A lone tyrosine is the only aromatic residue in this site on ATP synthase subunit delta from the Parcubacteria group. The rest of the mostly helical surface consists chiefly of aliphatic side chains, lysines and acidic residues. The binder is an 83-residue minibinder.

Target sequence: MAKISINNISNAIYESIKDKNGNDLDLAIKNIVEFLKNKNLLSKKEDILKKLEEIKDKEEGIIKMKVYTRDKLGDKEEKELEKYIKEKYRAKDIQIEKLEEKNILGGIRIEIGDEIIDLTLKNKLHQLQNYLITN

Starting binder sequence: SEEIQKRIDALVEKIMKMYKDAGGKLSSKDQAQVPMLIFKLLLGIVDENPDDDDEDTSKLFEEVLADIRRKLNAKIKAFRAQQ

Predicted starting complex, target first:
Amino acid sequence: MAKISINNISNAIYESIKDKNGNDLDLAIKNIVEFLKNKNLLSKKEDILKKLEEIKDKEEGIIKMKVYTRDKLGDKEEKELEKYIKEKYRAKDIQIEKLEEKNILGGIRIEIGDEIIDLTLKNKLHQLQNYLITN
Amino acid sequence: SEEIQKRIDALVEKIMKMYKDAGGKLSSKDQAQVPMLIFKLLLGIVDENPDDDDEDTSKLFEEVLADIRRKLNAKIKAFRAQQ
């Protein structure tokens, strides 16, 4: 129990099935499920499935980000942020989860996986305001 | 069982929607999604039958996987005939 990492198991599962099809895939899936049953890891199935989706998203160029703001992020600012992140990371698609956090004193904190982008924030908001006013 | 067949049908329809939306050729993103959907189905079935021994579990997997392939092949063939 203590030595088995969900991250390590999930990466191994993904690598075992991602390039297989037909009977090779069927055998791999069967062996993986039997392994999880025999190691008493079926109770972790939701965690494993969640991690597998994260691994697939990363390989497919899908960026899921959490955006923390003190006040509600406007729709126009959201779209501009999405466009900026998509271009900066050359992502295929962007998915945003908006979260409110009272500890943020002006500005935006962005989490992408384990990375944190902490934008210092009066100047960036001013620049966004100036852009929106001229357009 | 009838419940398992409903899950197989739902999975097959989901995969067929992906196939049709892609115009009959799955992208690499969608190709990786199919194994994960099949894995999720089999994992759920095993979790619901934890007392089955390894031989009964293996036999059920073979039957479920064969059913999935048969239904997918039939629906793909029908889709191509309409093109």
């Amino acid at each position: 129990m203590a030595k088995i990492s969900i991250n390590n198991i999930s990466n191994a599962i993904y690598e075992s099935i991602k390039d297989k099809n037909g009977n090779d895939l069927d055998l791999a899936i069967k062996n993986i499920v039997e392994f999880l049953k025999n190691k008493n890891l079926l109770s972790k199935k939701e965690d494993i499935l969640k991690k597998l989706e994260e691994i697939k998203d990363k390989e497919e160029g899908i960026i899921k980000m959490k955006v923390y703001t003190r006040d509600k992020l406007g729709d126009k600012e959201e779209k501009e942020l999405e466009k900026y992140i998509k271009e900066k990371y050359r992502a295929k698609d962007i998915q945003i989860e908006k979260l409110e956090e009272k500890n943020i004193l002006g500005g935006i904190r962005i989490e992408i996986g384990d990375e944190i982008i902490d934008l210092t924030l009066k100047n960036k908001l001013h620049q966004l305001q100036n852009y929106l006013i001229t357009n | 069982s009838e419940e398992i067949q409903k899950r197989i049908d739902a999975l097959v329809e989901k995969i067929m929607k992906m196939y049709k939306d892609a115009g009959g050729k799955l992208s690499s993103k969608d190709q990786a999604q199919v194994p994960m959907l099949i894995f999720k189905l089999l994992l759920g079935i095993v979790d619901e039958n934890p007392d089955d021994d390894d031989e009964d579990t293996s036999k059920l997997f073979e039957e479920v996987l064969a059913d999935i392939r048969r239904k997918l092949n039939a629906k793909i063939k029908a889709f191509r005939a309409q093109q």

All structures and effects here come from a model's assessment of the predicted interface, not from measurement.

In the starting design, binder helix 2 lays P35, M36, I38, F39, L42, L43 and V46 along a largely hydrophobic face of the target. A loop then passes target K37, and helix 3 runs back over target K30, D26 and G22. Each candidate makes one replacement in the incumbent, the best design so far, and is compared with it.

## Candidate 1: K40Y

K40Y, in binder helix 2, is predicted to bind far worse, and the starting design remains the incumbent. The lysine rests against target L49, presumably through its methylene groups. With tyrosine, the binder cannot be placed reliably on the target. A rigid ring may not fit where a flexible chain does, but there are no dependable new contacts to confirm this.

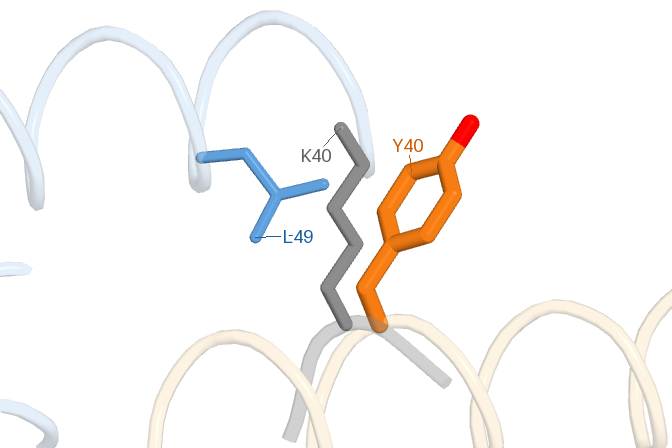
K40Y beside target L49, with the old side chain in gray, the new one in orange and the target residue in blue. These views use one predicted model apiece and draw its polar contacts as dashes; the description keeps to bonds found in a majority of the models.

## Candidate 2: L65R

Computed binding goes down with L65R in helix 3, so leucine stays. It lies against target D26, and although arginine could in principle pair with that acid, the candidate has no well-defined docking. One possibility is that a positive charge is unwelcome so near binder R69, which already pairs with D26.

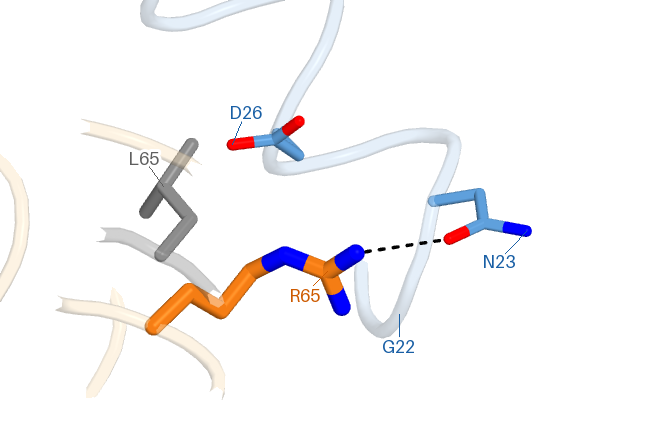
L65R with target G22, N23 and D26.

## Candidate 3: L42P

L42P in helix 2 brings a large predicted loss and is dropped. The leucine contacts target I29, whereas the proline candidate yields no trustworthy complex. Proline lacks the amide hydrogen needed for a helical hydrogen bond, so here it probably distorts the helix that presents most of the binder's hydrophobic face.

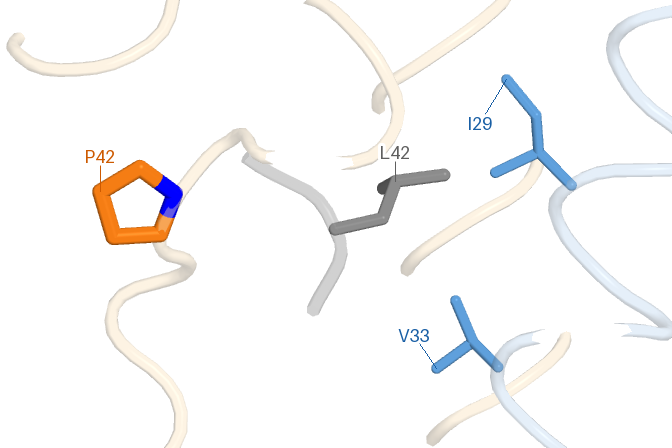
L42P laid onto the incumbent's pose, with target I29 and V33.

## Candidate 4: D52L

D52L, in the loop between helices 2 and 3, is predicted to improve binding greatly, and this candidate becomes the incumbent. The aspartate residue makes a backbone hydrogen bond to target K37, while leucine only grazes that lysine. Elsewhere, binder L42 and L43 gain contact with target V33, and binder R69 settles against target D26. Binder P35 leaves target I17, and the links from binder T57 to target K37 and binder E62 to target K30 are lost.

These exchanges do not clearly explain so large a gain. Removing one charge from a very acidic loop may change how the flanking helices sit.

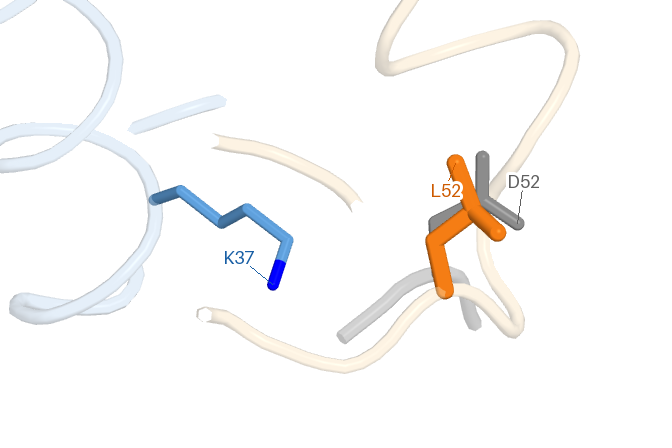
D52L next to target K37.

## Candidate 5: R69L

With R69L in helix 3, computed binding falls sharply, and the incumbent keeps its arginine. That side chain lies against target G22 and D26 and forms a salt bridge with the latter. Leucine has neither the charge nor the reach, and the binder's placement becomes uncertain, suggesting that the arginine anchors this end of the interface.

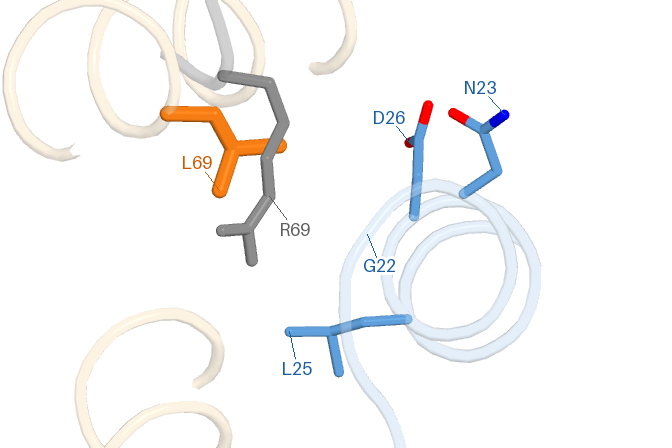
R69L with target G22, N23, L25 and D26.

## Candidate 6: Q33E

The helix 2 replacement Q33E is predicted to weaken binding and is not kept. Glutamine only brushes target E53 and K56. Glutamate makes a salt bridge with K56 but also brings its negative charge close to E53, and binder L42 and L43 lose contact with target V33, among other shifts. The repulsion and lost packing plausibly outweigh the new ion pair.

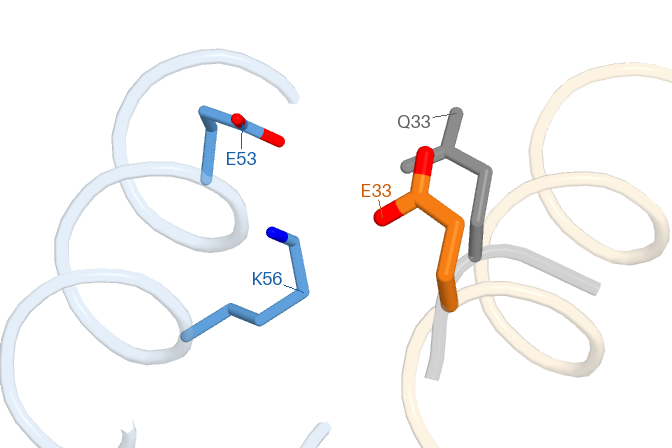
Q33E with target E53 and K56.

## Candidate 7: F39Y

F39Y in helix 2 is predicted to impair binding severely, so the incumbent stands. Phenylalanine sits in a pocket formed by target I29, I32, V33, L36, L49 and L52. Tyrosine adds only a hydroxyl, yet no reliable bound arrangement emerges. The likely reason is that these aliphatic side chains offer the hydroxyl little room and no hydrogen-bond partner.

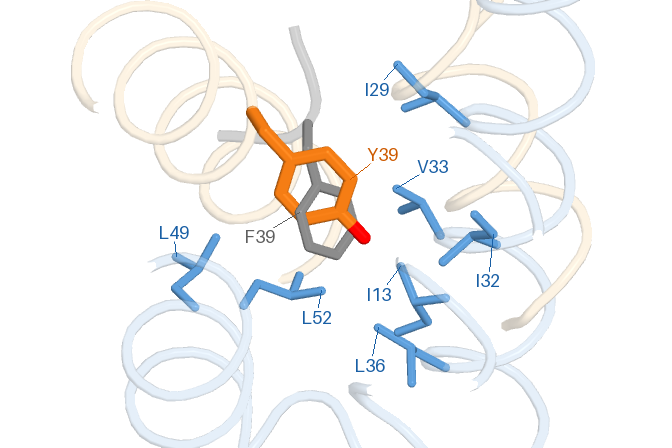
F39Y superimposed on the incumbent's pose, among target I13, I29, I32, V33, L36, L49 and L52.

## Candidate 8: S28I

A predicted loss follows S28I, early in helix 2, and serine is retained. Its hydroxyl hydrogen-bonds to target E60, while isoleucine finds no consistent partner on the target. The replacement appears to give up a polar contact at the rim without gaining any packing in return.

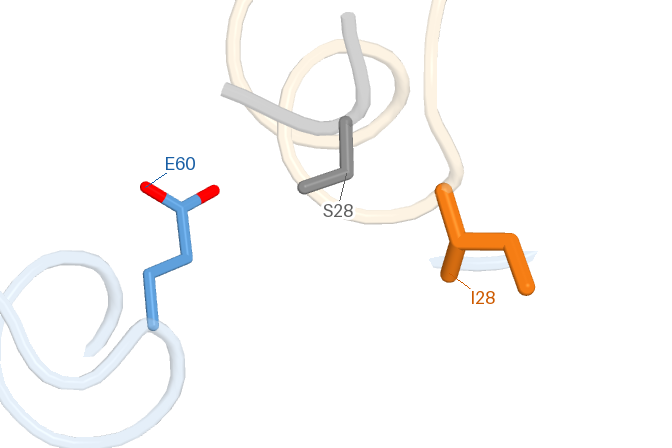
S28I beside target E60.

## Candidate 9: D54N

D54N, near the start of helix 3, is predicted to bind worse and is set aside. Aspartate forms a salt bridge with target K37. Asparagine instead hydrogen-bonds to target K37 and N38, and binder L52 gains a backbone hydrogen bond to K37. Beside this lysine, the negative charge seems to be worth more than the neutral bonds that replace it.

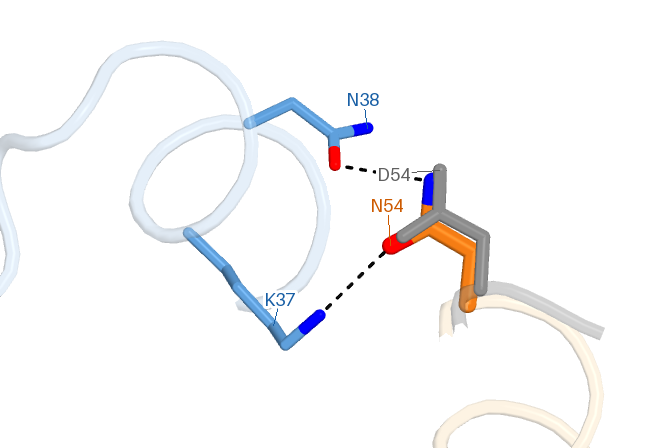
D54N with target K37 and N38.

## Candidate 10: P35E

Computed binding drops steeply with P35E in helix 2, leaving the incumbent in place. The proline ring rests on target L25, while the glutamate candidate cannot be docked with any certainty. A long, charged side chain is probably costly to bury against this nonpolar patch.

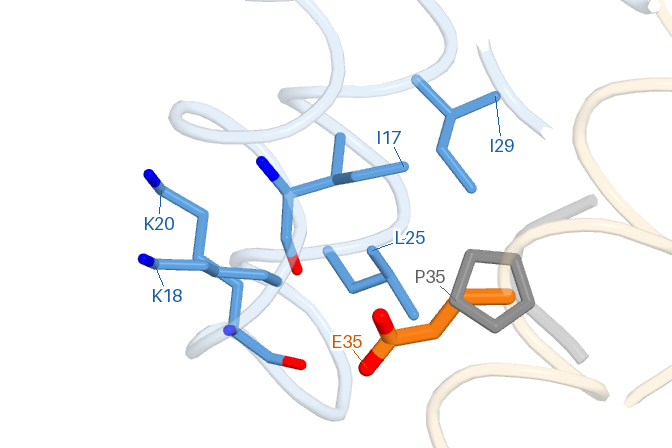
P35E with target I17, K18, K20, L25 and I29.

## Candidate 11: L65K

L65K in helix 3 gives a large predicted loss and is discarded. Leucine's contact with target D26 gives way to an ill-defined complex, as it does with arginine. Together the two results suggest that positive charge suits this position poorly despite the adjacent acid, perhaps because binder R69 and target K30 are also nearby.

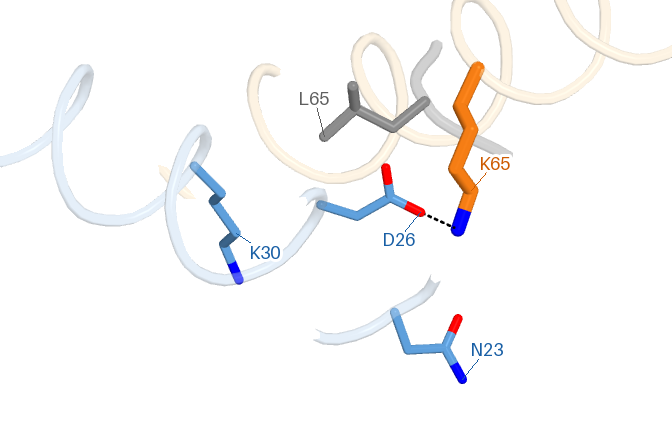
L65K with target N23, D26 and K30.

## Candidate 12: P35D

P35D in helix 2 is predicted to impair binding, so proline stays. Aspartate keeps the contact with target L25, adds target I17 and hydrogen-bonds to the backbone of target K20. Neighboring binder residues gain contacts too, but binder F39, L42 and V46 part from target L36, V33 and K37, respectively. The loss is smaller than with glutamate, and both fit a penalty for putting a carboxylate against hydrophobic side chains.

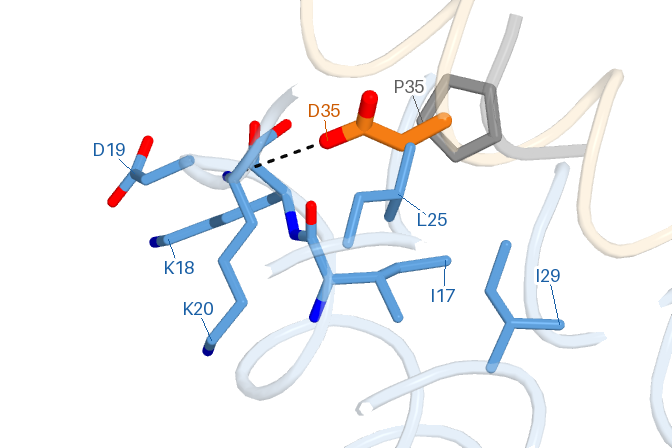
P35D with target I17, K18, D19, K20, L25 and I29.

## Candidate 13: F61I

F61I in helix 3 is predicted to strengthen binding, and it joins D52L in a new incumbent. Phenylalanine touches target K30, V33 and E34, while isoleucine keeps only K30 and V33. Binder P35 now reaches target I17, binder D47 meets target L42, and binder L52 makes a backbone hydrogen bond to target K37. In exchange, binder F39 and L42 lose target I29, and binder L42 also loses target V33. The smaller side chain may let the helices seat more comfortably, though the mixed contacts do not settle the cause.

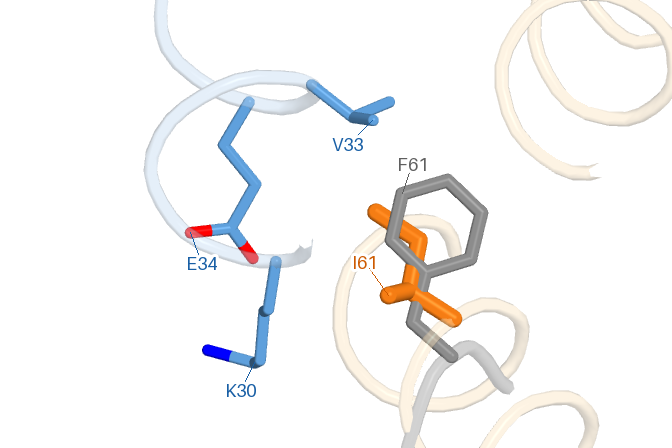
F61I with target K30, V33 and E34.

## Candidate 14: A32M

Computed binding is about the same with A32M in helix 2, which is not carried forward. Alanine touches target K56, and methionine extends to target Y14, I17 and K18 as well. Meanwhile, binder P35 loses target I17, and binder R69 loses its hydrogen bond to the backbone of target G22. The added packing may merely offset what is given up.

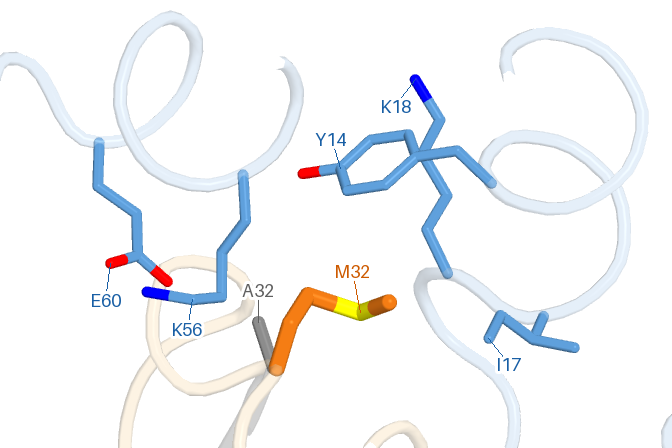
A32M with target Y14, I17, K18, K56 and E60.

## Candidate 15: F39L

F39L in helix 2 leaves predicted binding essentially unchanged, and phenylalanine stays. The ring contacts target I13, I32, V33, L36, L49 and L52, of which leucine retains only I32. Binder L43 gains contact with target L36 and K45, which may compensate. Set beside the tyrosine result, this suggests that the pocket needs a nonpolar occupant more than an aromatic one.

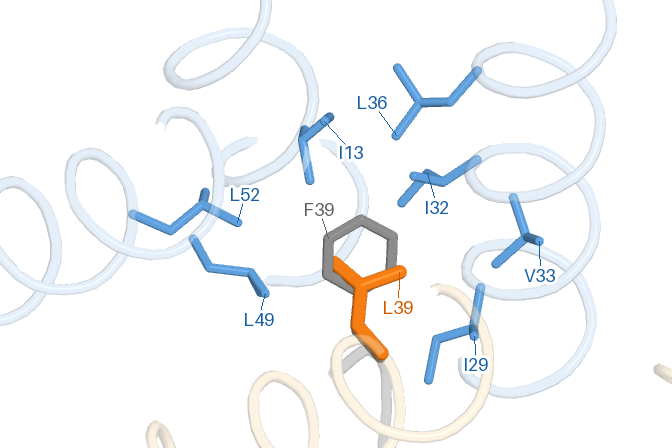
F39L among target I13, I29, I32, V33, L36, L49 and L52.

## Candidate 16: T57R

Neither a predicted gain nor a loss comes from T57R in helix 3, so the incumbent holds. Threonine hydrogen-bonds to target K37, whereas arginine lies against that lysine with their like charges close. Binder V46 and L52 also lose their contacts with K37. The contacts do not explain why these changes cost so little.

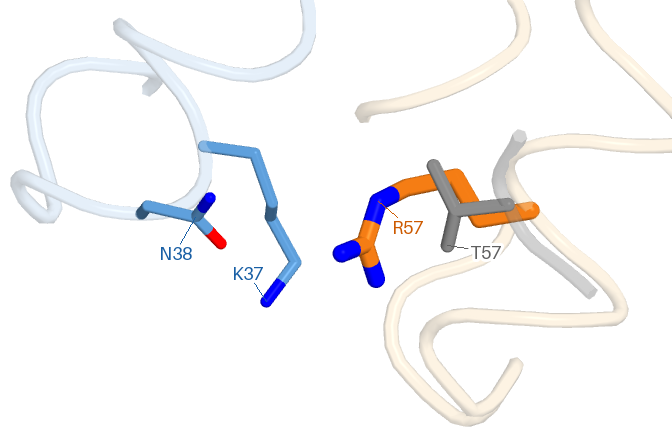
T57R with target K37 and N38.

## Candidate 17: M36I

M36I in helix 2 is predicted to bind about as well as the incumbent and is not adopted. Methionine spans target Y14, L52, E53 and K56, while the shorter isoleucine reaches only L52 and K56. New polar links may make up the difference: binder S28 and Q33 hydrogen-bond to target E60 and E53, respectively, and binder K29 pairs with target D93.

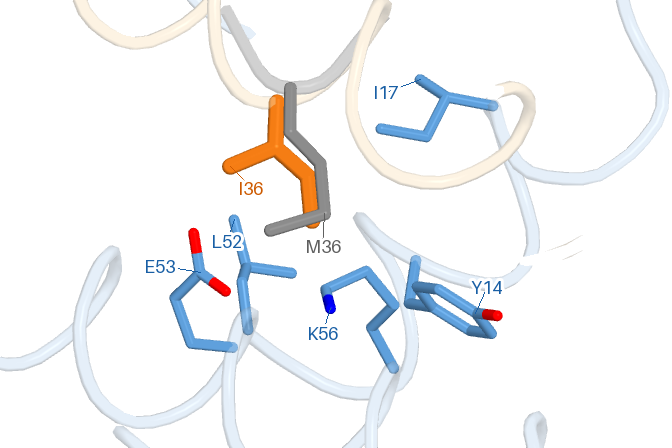
M36I with target Y14, I17, L52, E53 and K56.

## Candidate 18: L65E

With L65E in helix 3, computed binding holds roughly steady, and leucine remains. Glutamate still lies against target D26 despite their like charges. Binder F39 and L42 regain target I29, and binder L43 meets target L42. Tolerance of an acid, where arginine and lysine bring predicted losses in earlier incumbents, suggests that the surrounding positive charges matter more here than D26 alone.

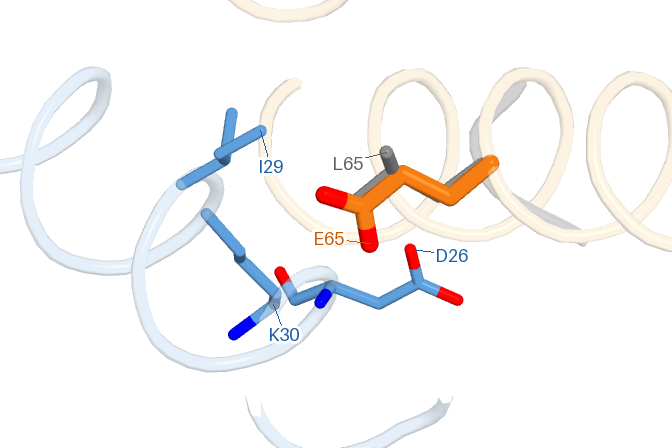
L65E with target D26, I29 and K30.

## The final design and what the target favors

The best design overall is candidate 13, which carries D52L and F61I. It is predicted to bind far better than the starting design, and its interface is modelled with confidence.

Final binder sequence: SEEIQKRIDALVEKIMKMYKDAGGKLSSKDQAQVPMLIFKLLLGIVDENPDLDDEDTSKLIEEVLADIRRKLNAKIKAFRAQQ

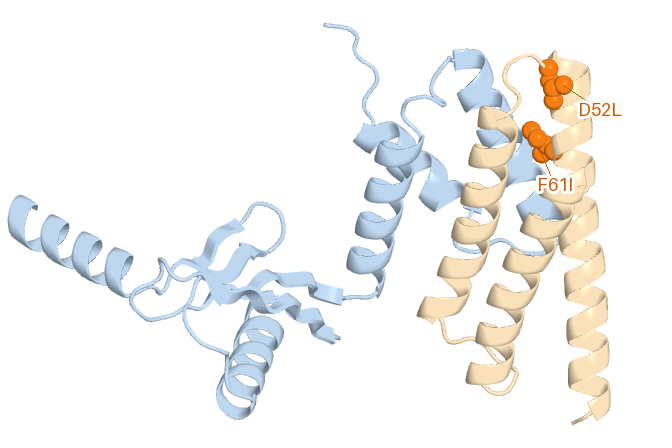
The whole final complex, with the target in pale blue, the binder in pale orange and the side chains changed by D52L and F61I as orange spheres.

The predictions favor an unbroken helix 2 with a nonpolar face. Binder position 39 occupies the pocket around target I32 and accepts phenylalanine or leucine, while position 36 takes methionine or isoleucine against target L52. Proline suits position 35 beside target L25, and extra bulk at position 32 brings no net benefit. On helix 3, isoleucine is preferred to phenylalanine at position 61, over target V33. In the binder's loop, leucine is strongly preferred to aspartate at position 52, although its side chain has little contact with the target.

Around this core, the predictions favor specific polar partners: binder R69 for target D26, binder D54 for target K37, and binder S28 near target E60. They disfavor tyrosine at binder positions 39 and 40, proline at 42, acids at 35, glutamate at 33 and positive charge at 65. A charged replacement is best judged against all its neighbors on both chains, since an opposite charge nearby does not by itself raise computed binding.